The target is a META domain-containing protein from Campylobacter avium, the putative heat shock protein HslJ.

Target sequence: MLKKLTLCLFALLFITSCAKNTSELSSEKEKSVLATYELSVMKINNKSIKVPKGFEIILFDDNTLSYKGCNVGFGSYQKSDSEISVQISGLTRKMCEKNLMDLENTFVGAFRGEFKTQTSGKNISFINKNSNFFFNILEK

Starting nanobody, numbered sequentially along the chain: QVQLQESGGGLVQAGGSLRLSCAASGSTYRIRAMGWYRQAPGKQREFVAISATRITDMAGSVKGRFTISRDNAKNTVYLQMNSLEPEDTAVYYCNVFRPGMEYWGQGTQVTVSA

Here is the predicted structure of the unmutated complex.
Amino acid sequence: MLKKLTLCLFALLFITSCAKNTSELSSEKEKSVLATYELSVMKINNKSIKVPKGFEIILFDDNTLSYKGCNVGFGSYQKSDSEISVQISGLTRKMCEKNLMDLENTFVGAFRGEFKTQTSGKNISFINKNSNFFFNILEK
Amino acid sequence: QVQLQESGGGLVQAGGSLRLSCAASGSTYRIRAMGWYRQAPGKQREFVAISATRITDMAGSVKGRFTISRDNAKNTVYLQMNSLEPEDTAVYYCNVFRPGMEYWGQGTQVTVSA
């Protein structure tokens, strides 16, 4: 017990010596993840489209968002209690299988502007006049 | 305005390794992502890798051989290329995303000889 504590104290002193470096790393990692949502279904102009696993959005505490599907996307959002506005303004140009590309193009094309949000258990929906996006809320 | 400086390209034998670097300078405060594309002679530019906050991605053709990493304090992205093959011969372009703007380096040549 005491030997392990003494070793941990030396490791803590090393961590304190590396704290200059860790402090620099911590200041470089200022964004926190507020939410990670996995898209499961899109309903666009009354047509329901199932989405395979792996299409996700990540909301950060600085009002930025990231998207991952076939490609990686970058955008921003503004959120209130029951509303969110979203914008994806940049996207990588990776070539994936055609059906994944089509799903991504459909999602990115419609996932813009203002939505009402509805949260129920481990699910959240973004809803507007033309589009409903159904997400699973993932563990942080 | 963001300026990109690539380095680390060159000639290497198959099976060898290279490390590419791309340093961003200028208006770097809001860089969202840094990554790499490549273009072989007679081919279209293709995605290689990207590093963003909490997200990395790699092209399938280079998974397990290439690694992307980033030093945010230096606004520098690295591409470690191991087990190089002649098919990896291309001009490698640094790519940086900042909200509303995308920037490209002038490219660095990688040549892998048999």
């Amino acid at each position: 017990m005491l030997k392990k504590l003494t070793l941990c104290l030396f490791a803590l002193l090393f961590i304190t010596s590396c704290a200059k470096n860790t402090s620099e790393l911590s200041s470089e990692k200022e964004k926190s993840v507020l939410a990670t949502y996995e898209l499961s279904v899109m309903k666009i102009n009354n047509k329901s489209i199932k989405v395979p696993k792996g299409f996700e959005i990540i909301l950060f505490d600085d009002n930025t968002l990231s998207y991952k599907g076939c490609n990686v996307g970058f955008g921003s959002y503004q959120k209130s209690d029951s509303e969110i506005s979203v914008q994806i303004s940049g996207l990588t140009r990776k070539m994936c299988e055609k059906n994944l590309m089509d799903l991504e193009n459909t999602f990115v094309g419609a996932f813009r502007g203002e939505f009402k949000t509805q949260t129920s258990g481990k699910n959240i929906s973004f809803i507007n006049k033309n589009s409903n996006f159904f997400f699973n809320i993932l563990e942080k | 305005q963001v300026q990109l400086q690539e380095s680390g390209g060159g000639l290497v034998q198959a099976g060898g390794s290279l490390r590419l670097s791309c340093a961003a300078s200028g208006s770097t405060y809001r860089i969202r992502a840094m990554g790499w594309y490549r273009q072989a002679p007679g081919k279209q530019r293709e995605f290689v890798a990207i590093s963003a906050t909490r997200i990395t991605d790699m092209a399938g053709s280079v998974k397990g051989r290439f690694t992307i990493s980033r030093d945010n304090a230096k606004n520098t992205v690295y591409l470690q290329m191991n087990s190089l093959e002649p098919e990896d011969t291309a001009v490698y372009y640094c790519n940086v995303f900042r909200p509303g703007m995308e920037y490209w380096g002038q490219g660095t040549q990688v040549t892998v000889s048999a």

All structures and binding outcomes here are computed predictions, with no affinity measurements behind them.

What happens with A33Y+D57E, in the nanobody's CDR1 and CDR2?

Prediction: Predicted binding is essentially unchanged. Y33 keeps alanine's contact with target F74 and adds hydrogen bonds to target S66 and the L65 backbone. E57 retains the salt bridge to target K94 and forms another with K68. However, binder R32 loses its contacts with target T64, L65 and F74 while pairing with D62, so gains and losses may cancel. The starting design remains the parent.

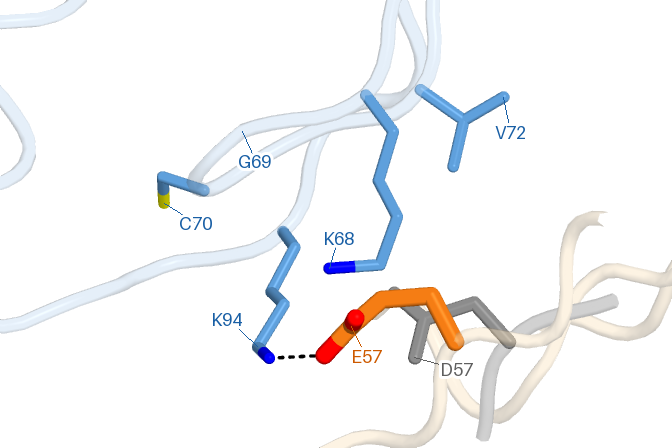
D57E near target K68, V72 and K94, with the old side chain gray, the new one orange and target residues blue. Only one of the repeated predictions is pictured each time, with dashes for its possible hydrogen bonds; a bond that most other predictions lack is treated as absent in the text.

How does T53N fare in CDR2?

Prediction: Predicted affinity is lower. Like threonine, asparagine rests against target K31 and F60, and it adds a hydrogen bond to K31. Elsewhere, binder D57 loses touch with target K68. The new bond may be worth little because water competes for exposed polar groups. The mutation is dropped.

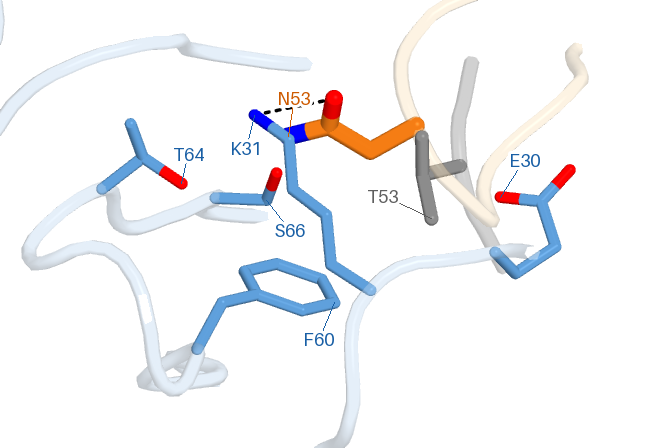
T53N with target K31, F60 and S66.

What about the next CDR2 mutant, T56I?

Prediction: No real change in affinity is expected. Neither side chain makes a lasting contact with the target, so the added hydrophobic surface probably has nothing to cover. The parent keeps T56.

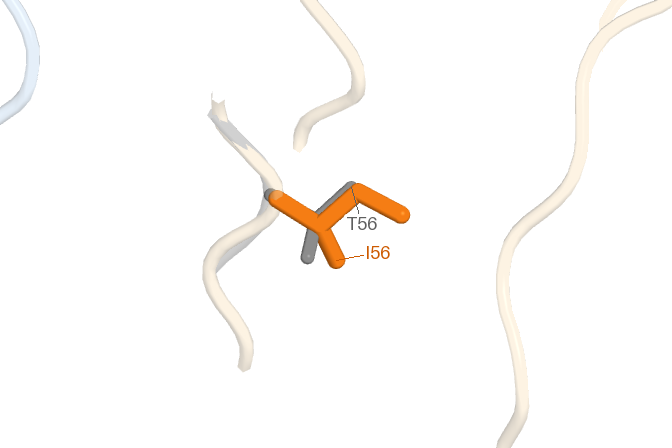
T56I, with no target residue near enough to be drawn.

What does E102D do in CDR3?

Prediction: This mutation is expected to hurt. Both acids form a salt bridge with target R93, though binder R54 loses contact with target F60 in the mutant. Glutamate's extra methylene may let it reach the loop arginine more comfortably, but the contacts do not settle this. E102 stays.

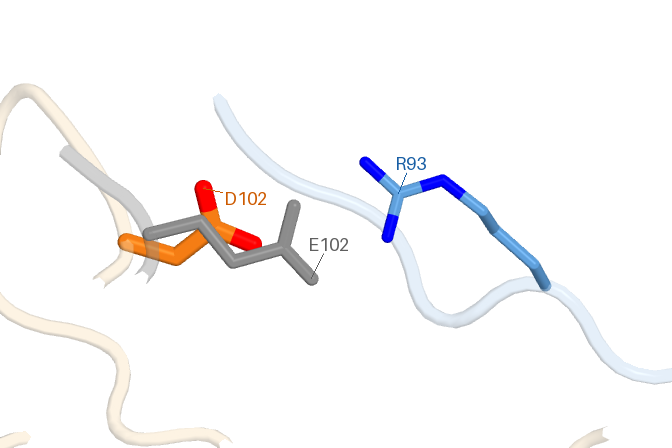
E102D beside target R93.

And D57P, back in CDR2?

Prediction: Predicted binding is sharply reduced, and the mutant cannot be placed reliably on the target. The parent's aspartate lies against target K68 and pairs with K94. Proline removes the charge and a backbone NH, and it restricts the chain's shape; any of these could be responsible. It is discarded.

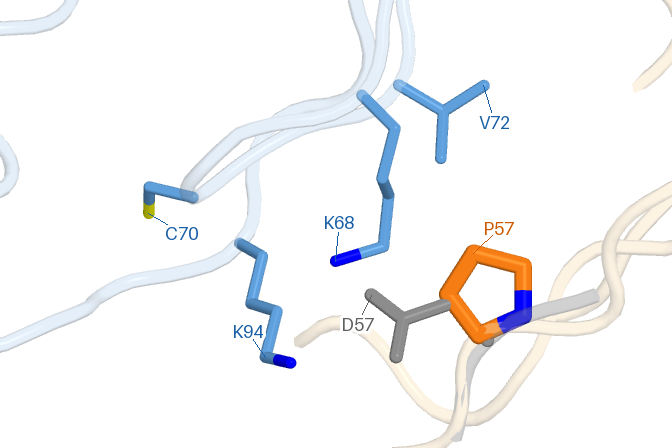
D57P laid onto the parent's pose, near target K68, V72 and K94.

How does T53P+R98T, spanning CDR2 and CDR3, compare?

Prediction: The pair is predicted to strengthen binding. P53 meets target K31 and F60 as threonine did, while position 98 has no steady partner before or after. Proline might steady the loop, and losing arginine might ease repulsion from a site rich in positive charge, but neither mutation is tested alone. This mutant becomes the parent.

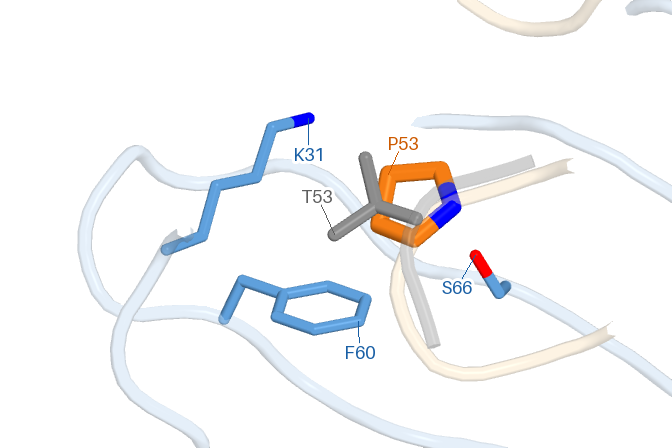
T53P with target K31, F60 and S66.

What comes of I50L in CDR2?

Prediction: The mutant is predicted to bind more weakly. Leucine touches the same target residues as isoleucine, V72, F74 and T92, but binder I55 loses contact with target S66. Moving the branch away from the backbone may subtly disturb the fit. I50 is retained.

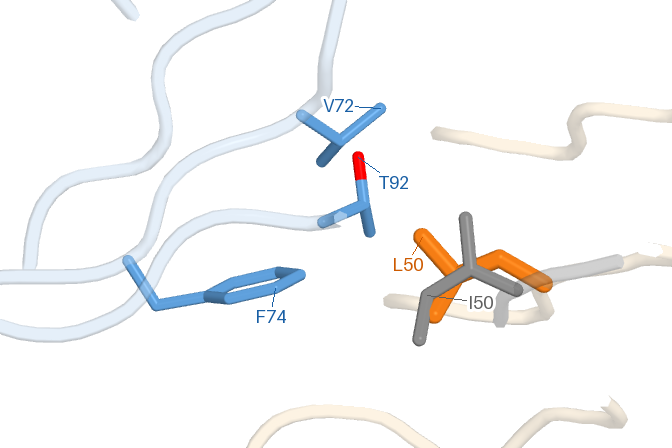
I50L against target V72, F74 and T92.

Does F97M in CDR3 make a difference?

Prediction: Predicted affinity is higher. Methionine covers the same strand residues as phenylalanine, target F74, G90 and L91. In addition, the backbone of binder P53 now hydrogen bonds to target S66, and binder I55 reaches target Y67. A flexible hydrophobic chain may let the nanobody settle closer than a rigid ring does. M97 joins the parent.

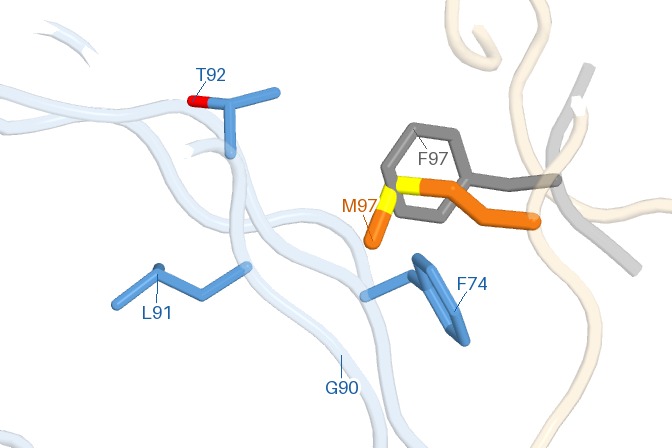
F97M with target F74, G90 and L91.

What follows from D57Q+P99I, in CDR2 and CDR3?

Prediction: Together they are predicted to weaken binding. In this parent, D57 forms salt bridges with target K68 and K94. Neutral glutamine gives these up for a hydrogen bond to the target C70 backbone. Proline at 99 grazes target F74 and S89, and isoleucine only F74. Binder A33 and I55 also lose contact with target F74 and Y67, respectively. The missing charge is a plausible cause, though P99I may contribute. Neither mutation is kept.

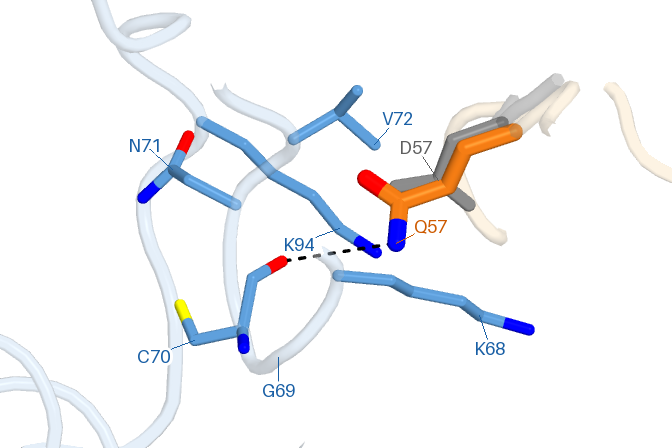
D57Q near target K68, C70, V72 and K94.

How does the interface respond to I55Y in CDR2?

Prediction: Predicted affinity is far lower. Isoleucine nestles among target I58, S66, Y67, K68 and V72, whereas tyrosine keeps only K68 and V72. The nanobody shifts, pulling its P53 off target K31 and F60 and its I50 off V72. The ring is probably too bulky for this spot on the strands. I55 stays.

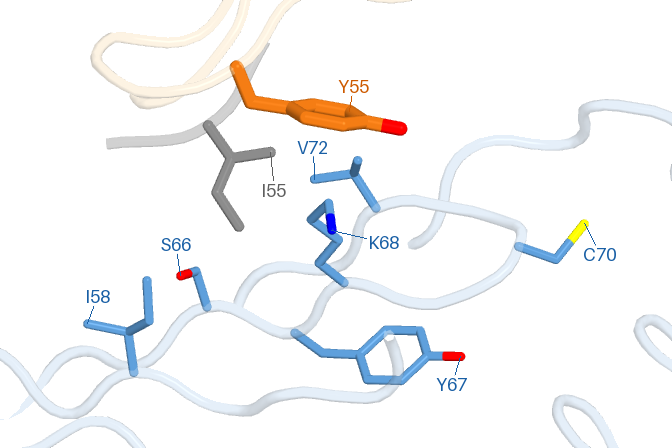
I55Y among target I58, S66, Y67, K68 and V72.

What is the effect of I50D?

Prediction: Predicted binding is reduced. Isoleucine now contacts target V72 and T92, and aspartate holds on to T92 alone. Binder M97 also reaches that threonine, but a carboxylate is likely a poor replacement beside a nonpolar valine. The parent is unchanged.

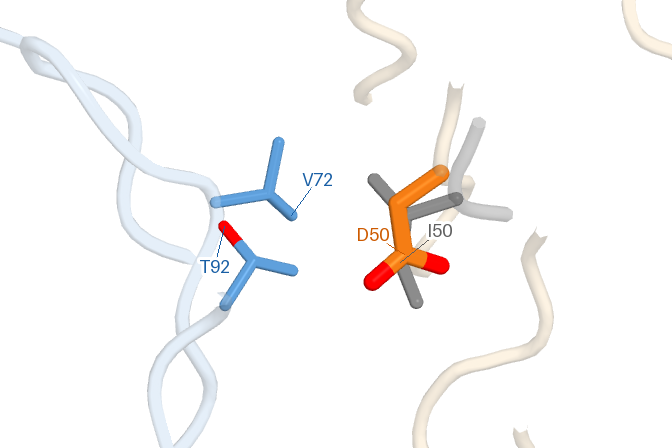
I50D near target V72 and T92.

Where does the CDR2 pair I50V+I55L land?

Prediction: Predicted affinity is about the same. V50 still touches target V72 and T92, and L55 preserves I55's contacts with target I58, S66, Y67, K68 and V72. Both remain aliphatic, and valine shares isoleucine's branching next to the backbone, which may explain the tolerance. The parent keeps both isoleucines.

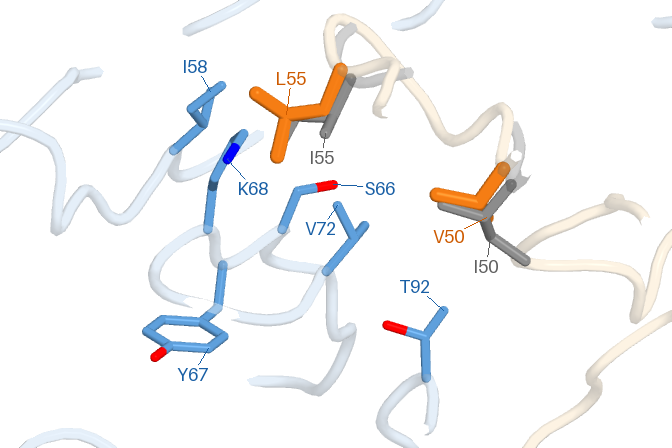
I50V+I55L with target I58, S66, Y67, K68, V72 and T92.

What happens with R32I in CDR1?

Prediction: The mutant is predicted to bind much more weakly. Isoleucine touches target F74 just as arginine does, yet the nanobody moves and its D57 loses the salt bridge to target K68. Arginine may help set the orientation, although its own contact does not explain so large a drop. R32 remains.

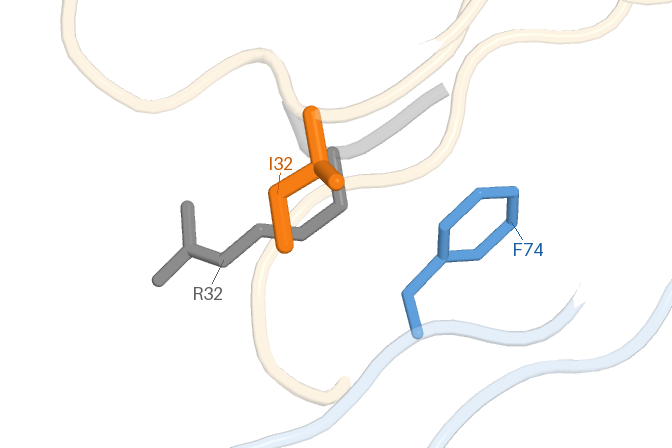
R32I beside target F74.

And its neighbor, with A33V?

Prediction: Valine is expected to hurt. It keeps alanine's contact with target F74, but binder R32 now reaches target T64 and L65 and sits near the like-charged K31. Binder F47, P53 and I55 lose their links to target T92, S66 and Y67, respectively. Since tyrosine was tolerated here alongside D57E, branching may matter more than size. The parent keeps A33.

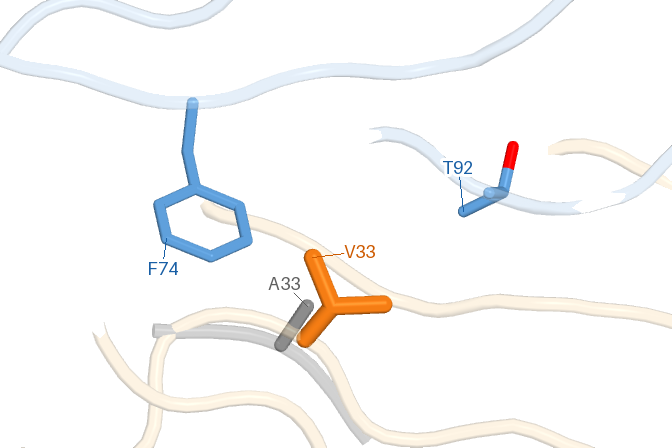
A33V near target F74 and T92.

What does A52V bring to CDR2?

Prediction: This mutant is predicted to bind more tightly. Alanine only brushes target V72, while valine sits firmly against it. The added methyl groups probably fill a small gap over the strand. The mutation is kept.

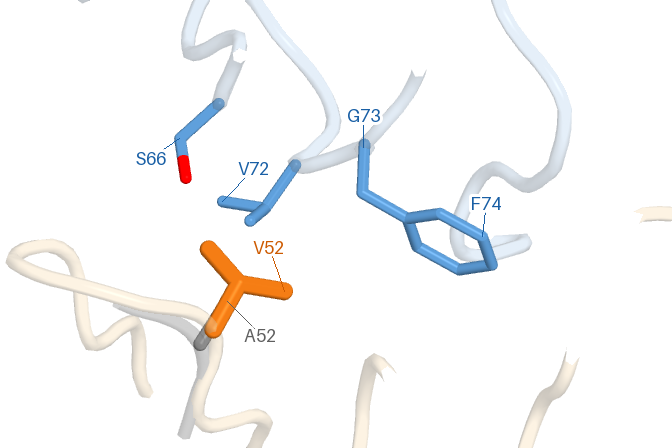
A52V with target S66, V72, G73 and F74.

The best design overall carries A52V+T53P+F97M+R98T. Its predicted affinity is far higher than the starting nanobody's, and its interface is modelled with confidence.

Final sequence: QVQLQESGGGLVQAGGSLRLSCAASGSTYRIRAMGWYRQAPGKQREFVAISVPRITDMAGSVKGRFTISRDNAKNTVYLQMNSLEPEDTAVYYCNVMTPGMEYWGQGTQVTVSA

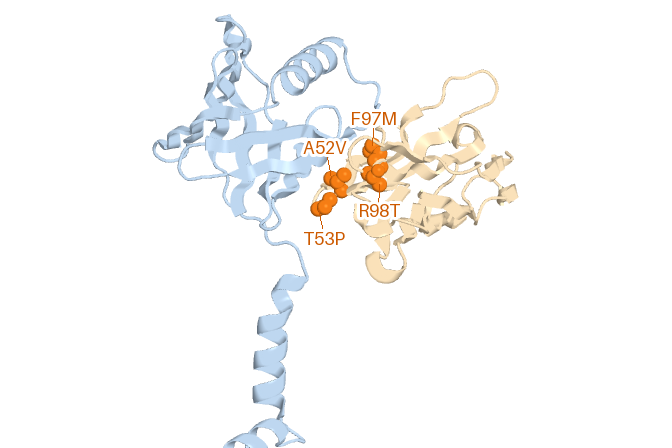
The final complex, with the target pale blue, the nanobody pale orange and side chains that differ from the start as orange spheres.

For this target, the predictions favor well-fitted aliphatic side chains over the strands around its V72 and F74. On the binder, that means isoleucine at 50 and 55 (valine and leucine, respectively, are tolerated together), valine at 52 and methionine at 97. They also favor acids facing the target's positive charges: binder D57 for K68 and K94, and E102 for R93. Binder R32 and A33 are worth keeping against target F74, and P53, favored together with T98, lies against target K31 and F60. The unmutated framework residues Y37 and F47 hold the target loop from T92 to K94.

The predictions argue against an aromatic ring at binder position 55, leucine or aspartate at 50, asparagine at 53, isoleucine at 32, valine at 33 and a shorter acid at 102. They also disfavor giving up the acid at 57, above all for proline.